Minibinder variants against a Flavobacteriaceae Rieske domain-containing protein

The target is a Rieske domain-containing protein from Flavobacteriaceae, possibly a single domain of it.

Target sequence: MKIRKAYLLAILFVVFACSSDDGRNNNPFLVDLGFQIDLNTNLPQYGNLNFPGNSVIVPNVGLRGFVIYNLDNSQYFVYELSDPNHSPSGCSRMTVSGIEATCPCTDDQNKYNIITGQPIQGEGLYGLKAYRARRNGAIIRVTN

Starting binder sequence: MKRLIRRLKRIFLRIRRRLKRVVREYFKQGGAGSPRGRRLRRIISALGSRLHYVNRRIRAAEAA

Modelled complex:
Amino acid sequence: MKIRKAYLLAILFVVFACSSDDGRNNNPFLVDLGFQIDLNTNLPQYGNLNFPGNSVIVPNVGLRGFVIYNLDNSQYFVYELSDPNHSPSGCSRMTVSGIEATCPCTDDQNKYNIITGQPIQGEGLYGLKAYRARRNGAIIRVTN
Amino acid sequence: MKRLIRRLKRIFLRIRRRLKRVVREYFKQGGAGSPRGRRLRRIISALGSRLHYVNRRIRAAEAA
């Protein structure tokens, strides 16, 4: 019965691997709003999503819009533009330059890397709120 | 000018390949919670910035 014991161990390992979901951040400043949007990369406003290393800002979706970074035309990283260390306010919608998102609030100047979602400047504890992206042909579907 | 664009594209691909590997390792090891994770984050920032710069140079050279 050696094969059955090895097969059972392999099955248990696969099941536990599927349950390795880390805790989602429970950010006290940003609500979790469901949405779905399709980005057609044939349109001029989304054309940079065909060029790895570039990003595009999509306003008025999610809380205050998001930035989408193109790693390799297959994998994309998407982050909410509301500063995760502020309640949303008149100054806390971030701007993007290069690979950095910056909160324009004069009292903190929080900055984040748009590839990792992690803080690079400021005293805030939370990283950027991430959304999911999947590309199919010319269409990138972004969801939360 | 075409030789410059070809060289810039080769540099671009080299940087992107390294960036993809470091990003994969960063998330595999659990992000910035460790000294190694914080080092990988700095490398990602440097490579990402360099990739952005090379991209801009390619676009400028193609527009000329």

All structures and effects on binding described here come from computation, and none has been measured.

The first candidate carries S49K in the binder's second helix, where Ser49 only grazes target Ile99. Computed binding is essentially unchanged, and the starting design stays. Lys49 rests against Ile99 and forms a salt bridge with target Glu100. Elsewhere, binder Arg59 gains a hydrogen bond to target Asn48 while binder Ser45 loses its bond to target Asn113, so the gains and the loss may cancel.

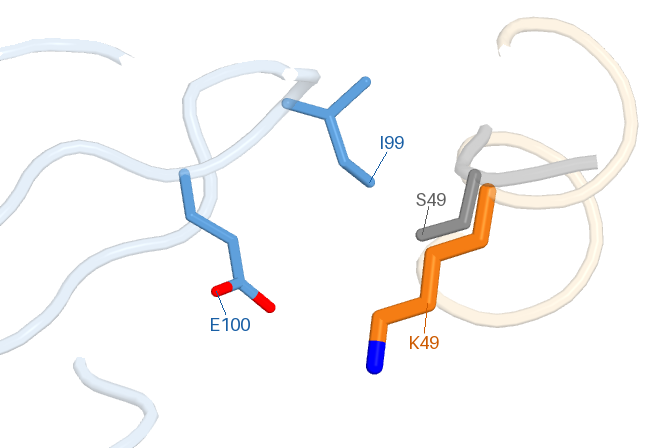
S49K beside target Ile99 and Glu100, with the old side chain in gray, the new one in orange and target residues in blue. In every panel, a dashed line is a polar contact in that particular model; the description keeps to bonds found in a majority of the models.

V23A+A32S alters Val23, which sits against target Phe77 from the binder's first helix, and Ala32, a loop residue that brushes target Gln118. The pair is predicted to diminish binding sharply and is dropped. The binder has no reliable placement on the target. Alanine may be too short to cover Phe77, although the two swaps cannot be judged separately.

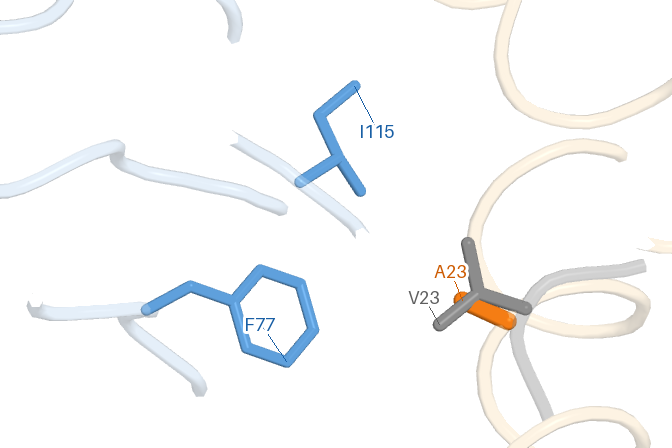
V23A with target Phe77 and Ile115.

L51P replaces a second-helix leucine that lies against target Gly53. Predicted affinity decreases, so Leu51 is retained. No dependable bound arrangement emerges. Proline lacks the backbone NH that a helix uses for hydrogen bonding, so it probably distorts this helix as well as removing the leucine's contact.

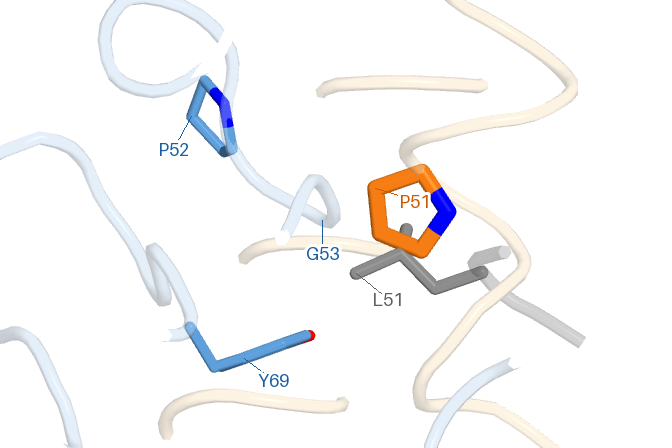
L51P near target Pro52, Gly53 and Tyr69.

L51V+N55L changes the same leucine together with binder Asn55, which hydrogen bonds to the backbone of target Pro52. The predicted effect is strongly negative, and neither swap is kept. Where the binder sits becomes uncertain. Leucine cannot supply asparagine's hydrogen bond, and valine is shorter and less suited to a helix than leucine, so either swap could contribute.

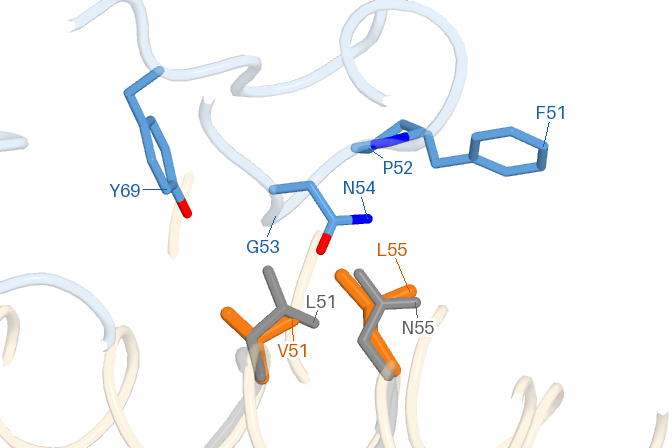
L51V+N55L laid onto the earlier design's pose, with target Pro52, Gly53, Asn54 and nearby residues.

With S49V, a small branched hydrophobic residue replaces the serine at the edge of target Ile99. Computed binding goes down steeply, and the starting design remains the best so far. There is no trustworthy pose whose contacts could explain this. Since the longer lysine is tolerated, branching next to the backbone is a likelier cause than size alone.

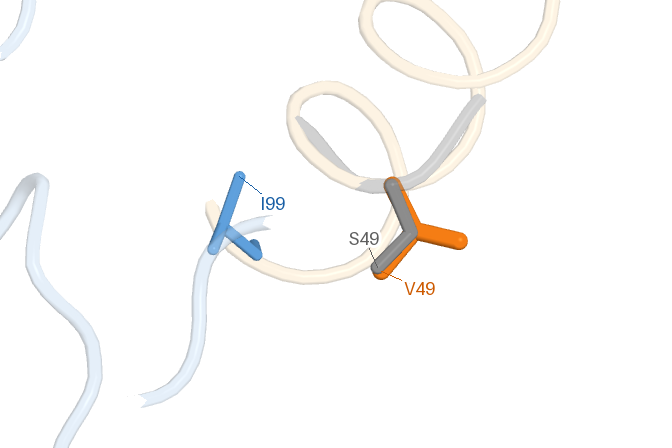
S49V next to target Ile99.

F12V+V23L changes two first-helix residues: Phe12, which leans on target Pro52, and Val23, which meets target Phe77. This candidate is predicted to destabilize the complex greatly and is set aside. The binder cannot be placed with confidence. Loss of the aromatic ring, extra bulk at position 23 or both could be responsible.

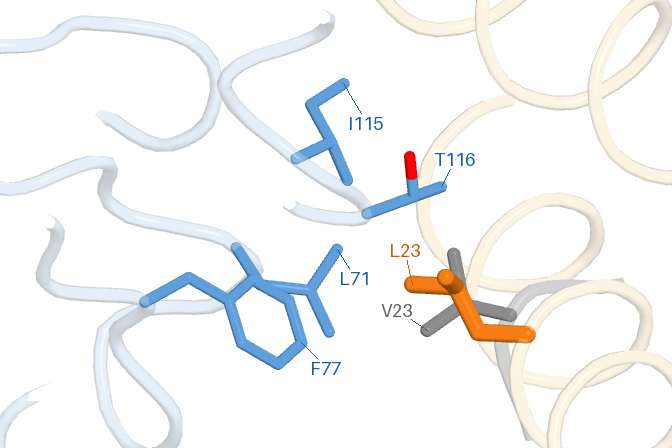
V23L among target Leu71, Phe77, Ile115 and Thr116.

S45H replaces the second-helix serine that hydrogen bonds to target Asn113. Predicted affinity increases greatly, making this the best design so far. His45 hydrogen bonds to target Glu100 and lies against target Asn113 and Ile120, while binder Ala32 settles against target Gln118. Histidine probably suits this mixed patch because its ring offers both a polar nitrogen and a flat packing surface, with more reach than serine.

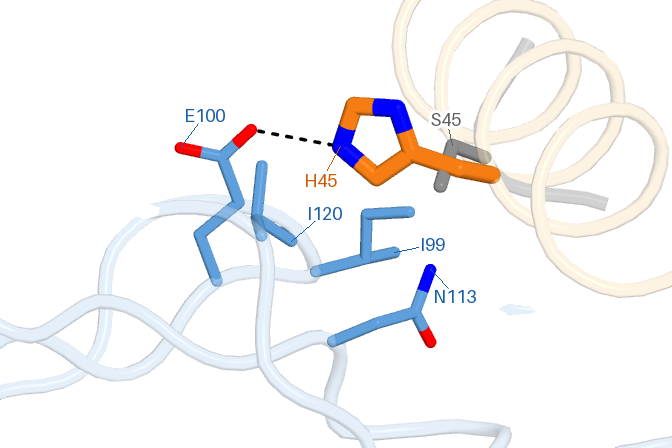
S45H with target Ile99, Glu100, Asn113 and Ile120.

On the His45 design, R16V exchanges a first-helix arginine that rests on target Pro52. The swap is predicted to boost binding and is carried forward. Val16 still touches Pro52, and the contact between binder Ala32 and target Gln118 loosens. No new contact explains the gain, though a nonpolar side chain may be a better neighbor for the proline ring than a flexible, charged one.

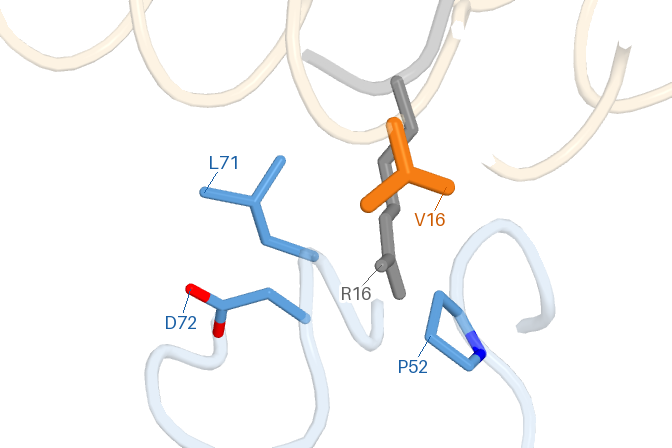
R16V beside target Pro52, Leu71 and Asp72.

F27S+S49D alters binder Phe27, which meets target Phe77 from the first helix, and Ser49, which skims target Ile99. Computed binding goes down, and both swaps are discarded. Ser27 makes no lasting target contact. Asp49 touches Ile99 but puts a negative charge close to target Glu100, and binder His45 stops packing against target Asn113. Lost aromatic packing and charge repulsion are both plausible causes.

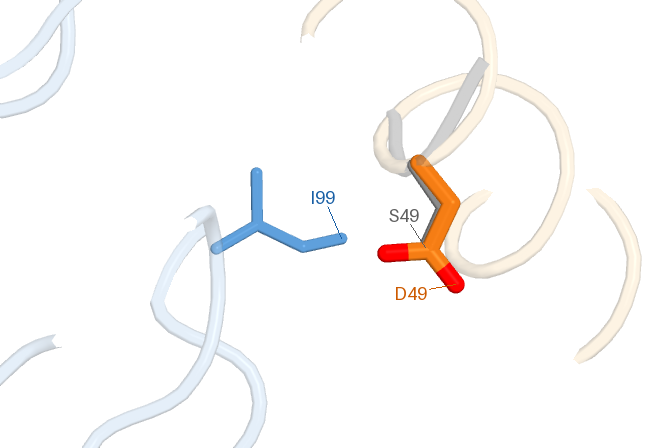
S49D next to target Ile99.

V16W+A32K changes the valine on target Pro52 and the loop alanine that lightly touches target Gln118. The predicted effect is positive, and both swaps enter the best design so far. Trp16 spans target Pro52 and Asp72 and hydrogen bonds to the backbone of target Leu71, whereas Lys32 has no persistent partner on the target. In exchange, binder Lys20 loses its salt bridge with Asp72, and binder His45 and Leu51 lose their packing against target Asn113 and Gly53, respectively. The contacts point to tryptophan's broad ring and NH donor as the source of the gain, but neither swap is tested alone.

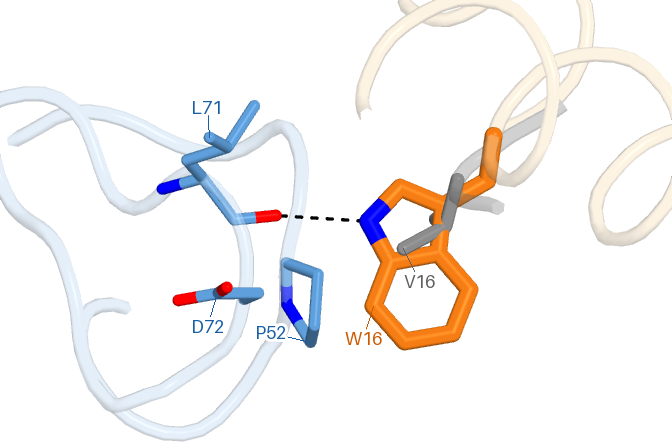
V16W with target Pro52, Leu71 and Asp72.

R41D reverses the charge of a second-helix residue that lies against target Gln118. Predicted affinity holds about level, so Arg41 stays. Asp41 hydrogen bonds to target Asn113 and Thr116 and touches Thr116 and Gln118. Binder Lys32 also reaches Gln118, and binder His45 gains packing against target Glu100 and Asn113. The new hydrogen bonds may only repay the cost of drawing a carboxylate out of water.

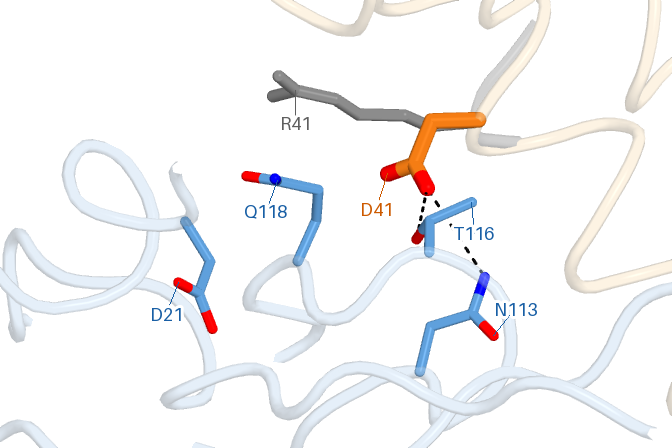
R41D among target Asp21, Asn113, Thr116 and Gln118.

F12L+R41P replaces binder Phe12, which now only brushes target Pro52, and Arg41, the neighbor of target Gln118. Together they are predicted to diminish binding severely, and neither is adopted. Leu12 has no stable target contact, while Pro41 still touches Gln118. Binder Tyr26 gains a hydrogen bond to Gln118, and binder His45 regains packing against target Asn113. These contacts hardly explain the drop, which may reflect proline straining the helix or the missing aromatic ring.

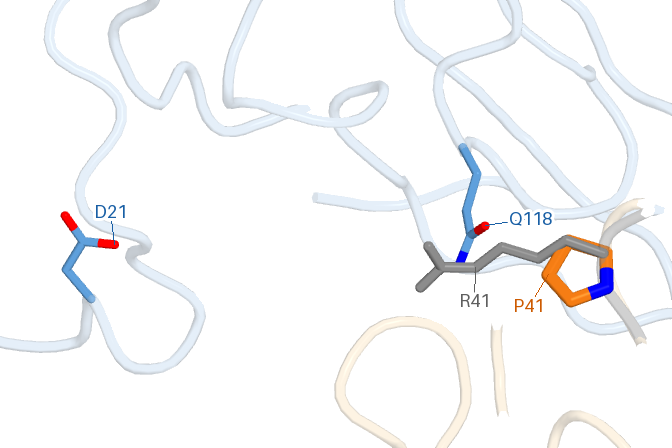
R41P near target Asp21 and Gln118.

V23W+S49N enlarges both Val23, now in contact with target Leu71 and Phe77, and Ser49, on the fringe of target Ile99. Predicted affinity decreases sharply, leaving the best design so far unchanged. The binder docks differently, with Trp23 against target Phe77 and Thr116 and Asn49 hydrogen bonded to target Asn113. Tryptophan may be too large for the valine's site, though a role for Asn49 cannot be excluded.

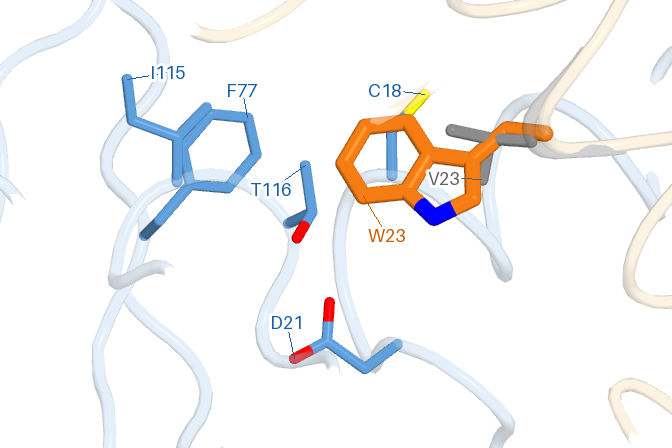
V23W with the old binder laid onto the new pose, near target residues including Phe77, Ile115 and Thr116.

V23L alone lengthens the side chain that meets target Leu71 and Phe77. The predicted effect is neutral, and Val23 is retained. Leu23 keeps both contacts and adds target Ile115, while binder His45 again lies against target Asn113. The site appears to have room for leucine. This casts suspicion on F12V in the earlier F12V+V23L pair, although the surrounding design has since changed.

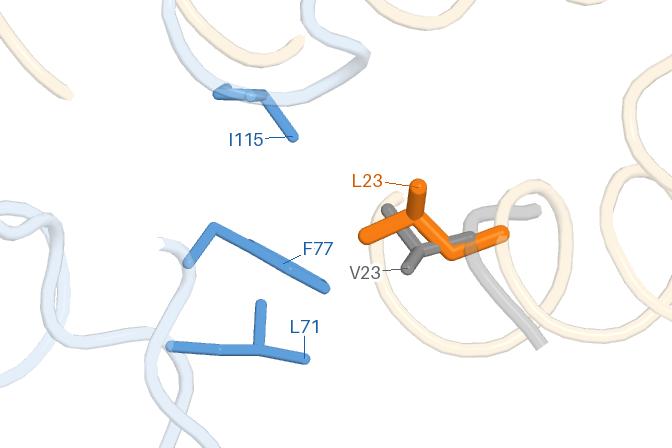
V23L beside target Leu71, Phe77 and Ile115.

G48I adds a side chain to the second helix where Gly48 makes only faint contact with target Ile99 and Ile115. It is predicted to destabilize the complex severely and is not kept. No reliable pose results. Although those neighbors are hydrophobic, the helix probably passes too close to them to accommodate a bulky, branched residue.

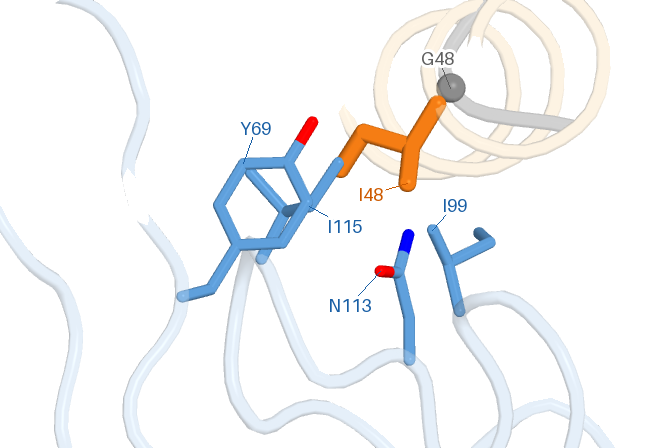
G48I laid onto the earlier design's pose, with target Tyr69, Ile99, Asn113 and Ile115.

G48S puts serine in place of the same glycine near target Ile99 and Ile115. Computed binding scarcely moves, so Gly48 stays. Ser48 fits against Ile99 and hydrogen bonds to target Asn113, and binder His45 adds a hydrogen bond to Asn113 and packing against target Glu100. A small side chain seems to fit where isoleucine does not, though the extra contacts bring no clear benefit.

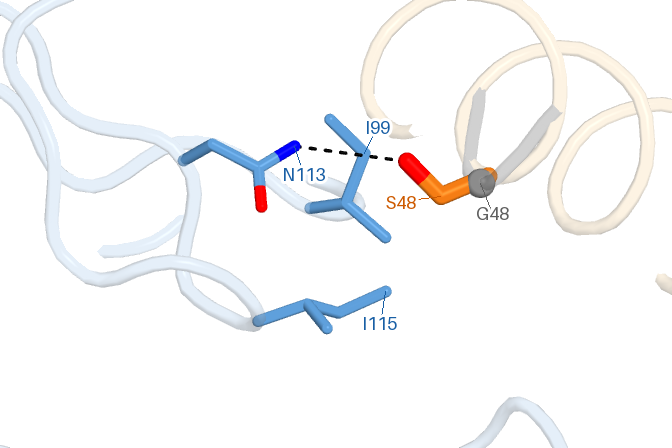
G48S among target Ile99, Asn113 and Ile115.

R59Q removes the charge from a second-helix arginine that has no consistent contact with the target. Predicted affinity is about the same, and the swap is not carried forward. Gln59 just grazes target Asn54, which suggests that the position is too peripheral to matter much.

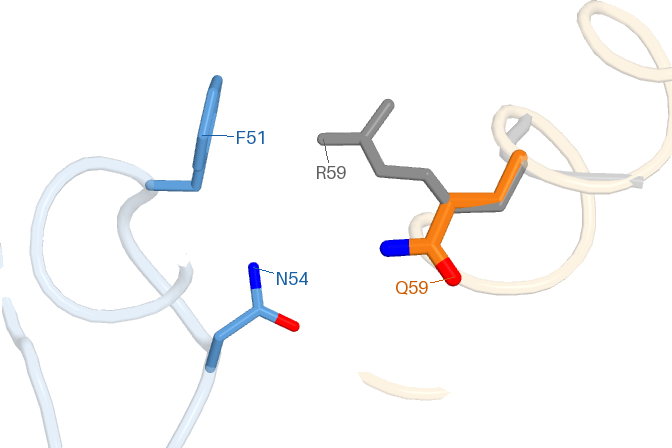
R59Q near target Phe51 and Asn54.

The best design overall differs from the start by R16W+A32K+S45H. Its predicted binding is far stronger than the starting design's, and its interface is modelled with confidence.

Final binder sequence: MKRLIRRLKRIFLRIWRRLKRVVREYFKQGGKGSPRGRRLRRIIHALGSRLHYVNRRIRAAEAA

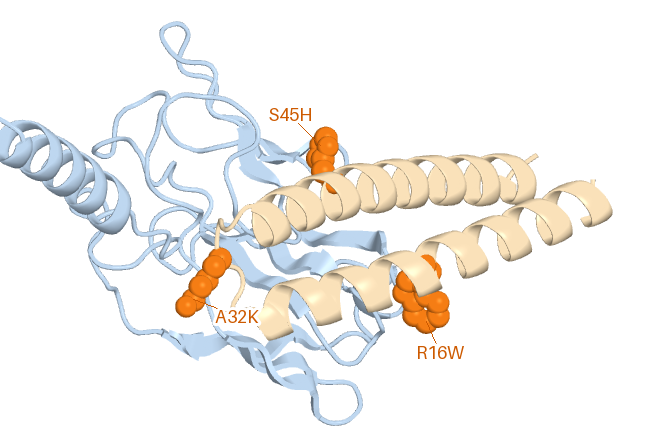
The whole final complex, with the target in pale blue, the binder in pale orange and the side chains of R16W+A32K+S45H as orange spheres.

Against this target, the predictions favor a first helix with a largely hydrophobic face. At binder position 16 they prefer valine to arginine, and the best design has tryptophan, which covers target Pro52 and Asp72 and bonds to the backbone of target Leu71. Binder Leu19, Lys20, Val23, Tyr26 and Phe27 extend the interface across target Leu71, Asp72, Phe77, Ile115 and Thr116. Position 23 suits a medium aliphatic residue, valine or leucine. The phenylalanines at 12 and 27 seem worth keeping, though that evidence comes only from paired swaps.

On the second helix, the clearest preference is histidine at 45, reaching target Glu100 and Ile120. Binder Ile44 supplies hydrophobic contact with target Ile115 and Thr116, and binder His52 rests on target Gly98. Position 48 needs a small residue such as glycine or serine, while 41 accepts arginine or aspartate and 49 accepts serine or lysine.

The predictions disfavor isoleucine at 48, valine at 49 and proline at 51. Less certainly, the paired swaps warn against proline at 41, alanine or tryptophan at 23, leucine in place of binder Asn55, and a negative charge beside target Glu100. Added hydrogen bonds or salt bridges do not by themselves ensure better predicted binding.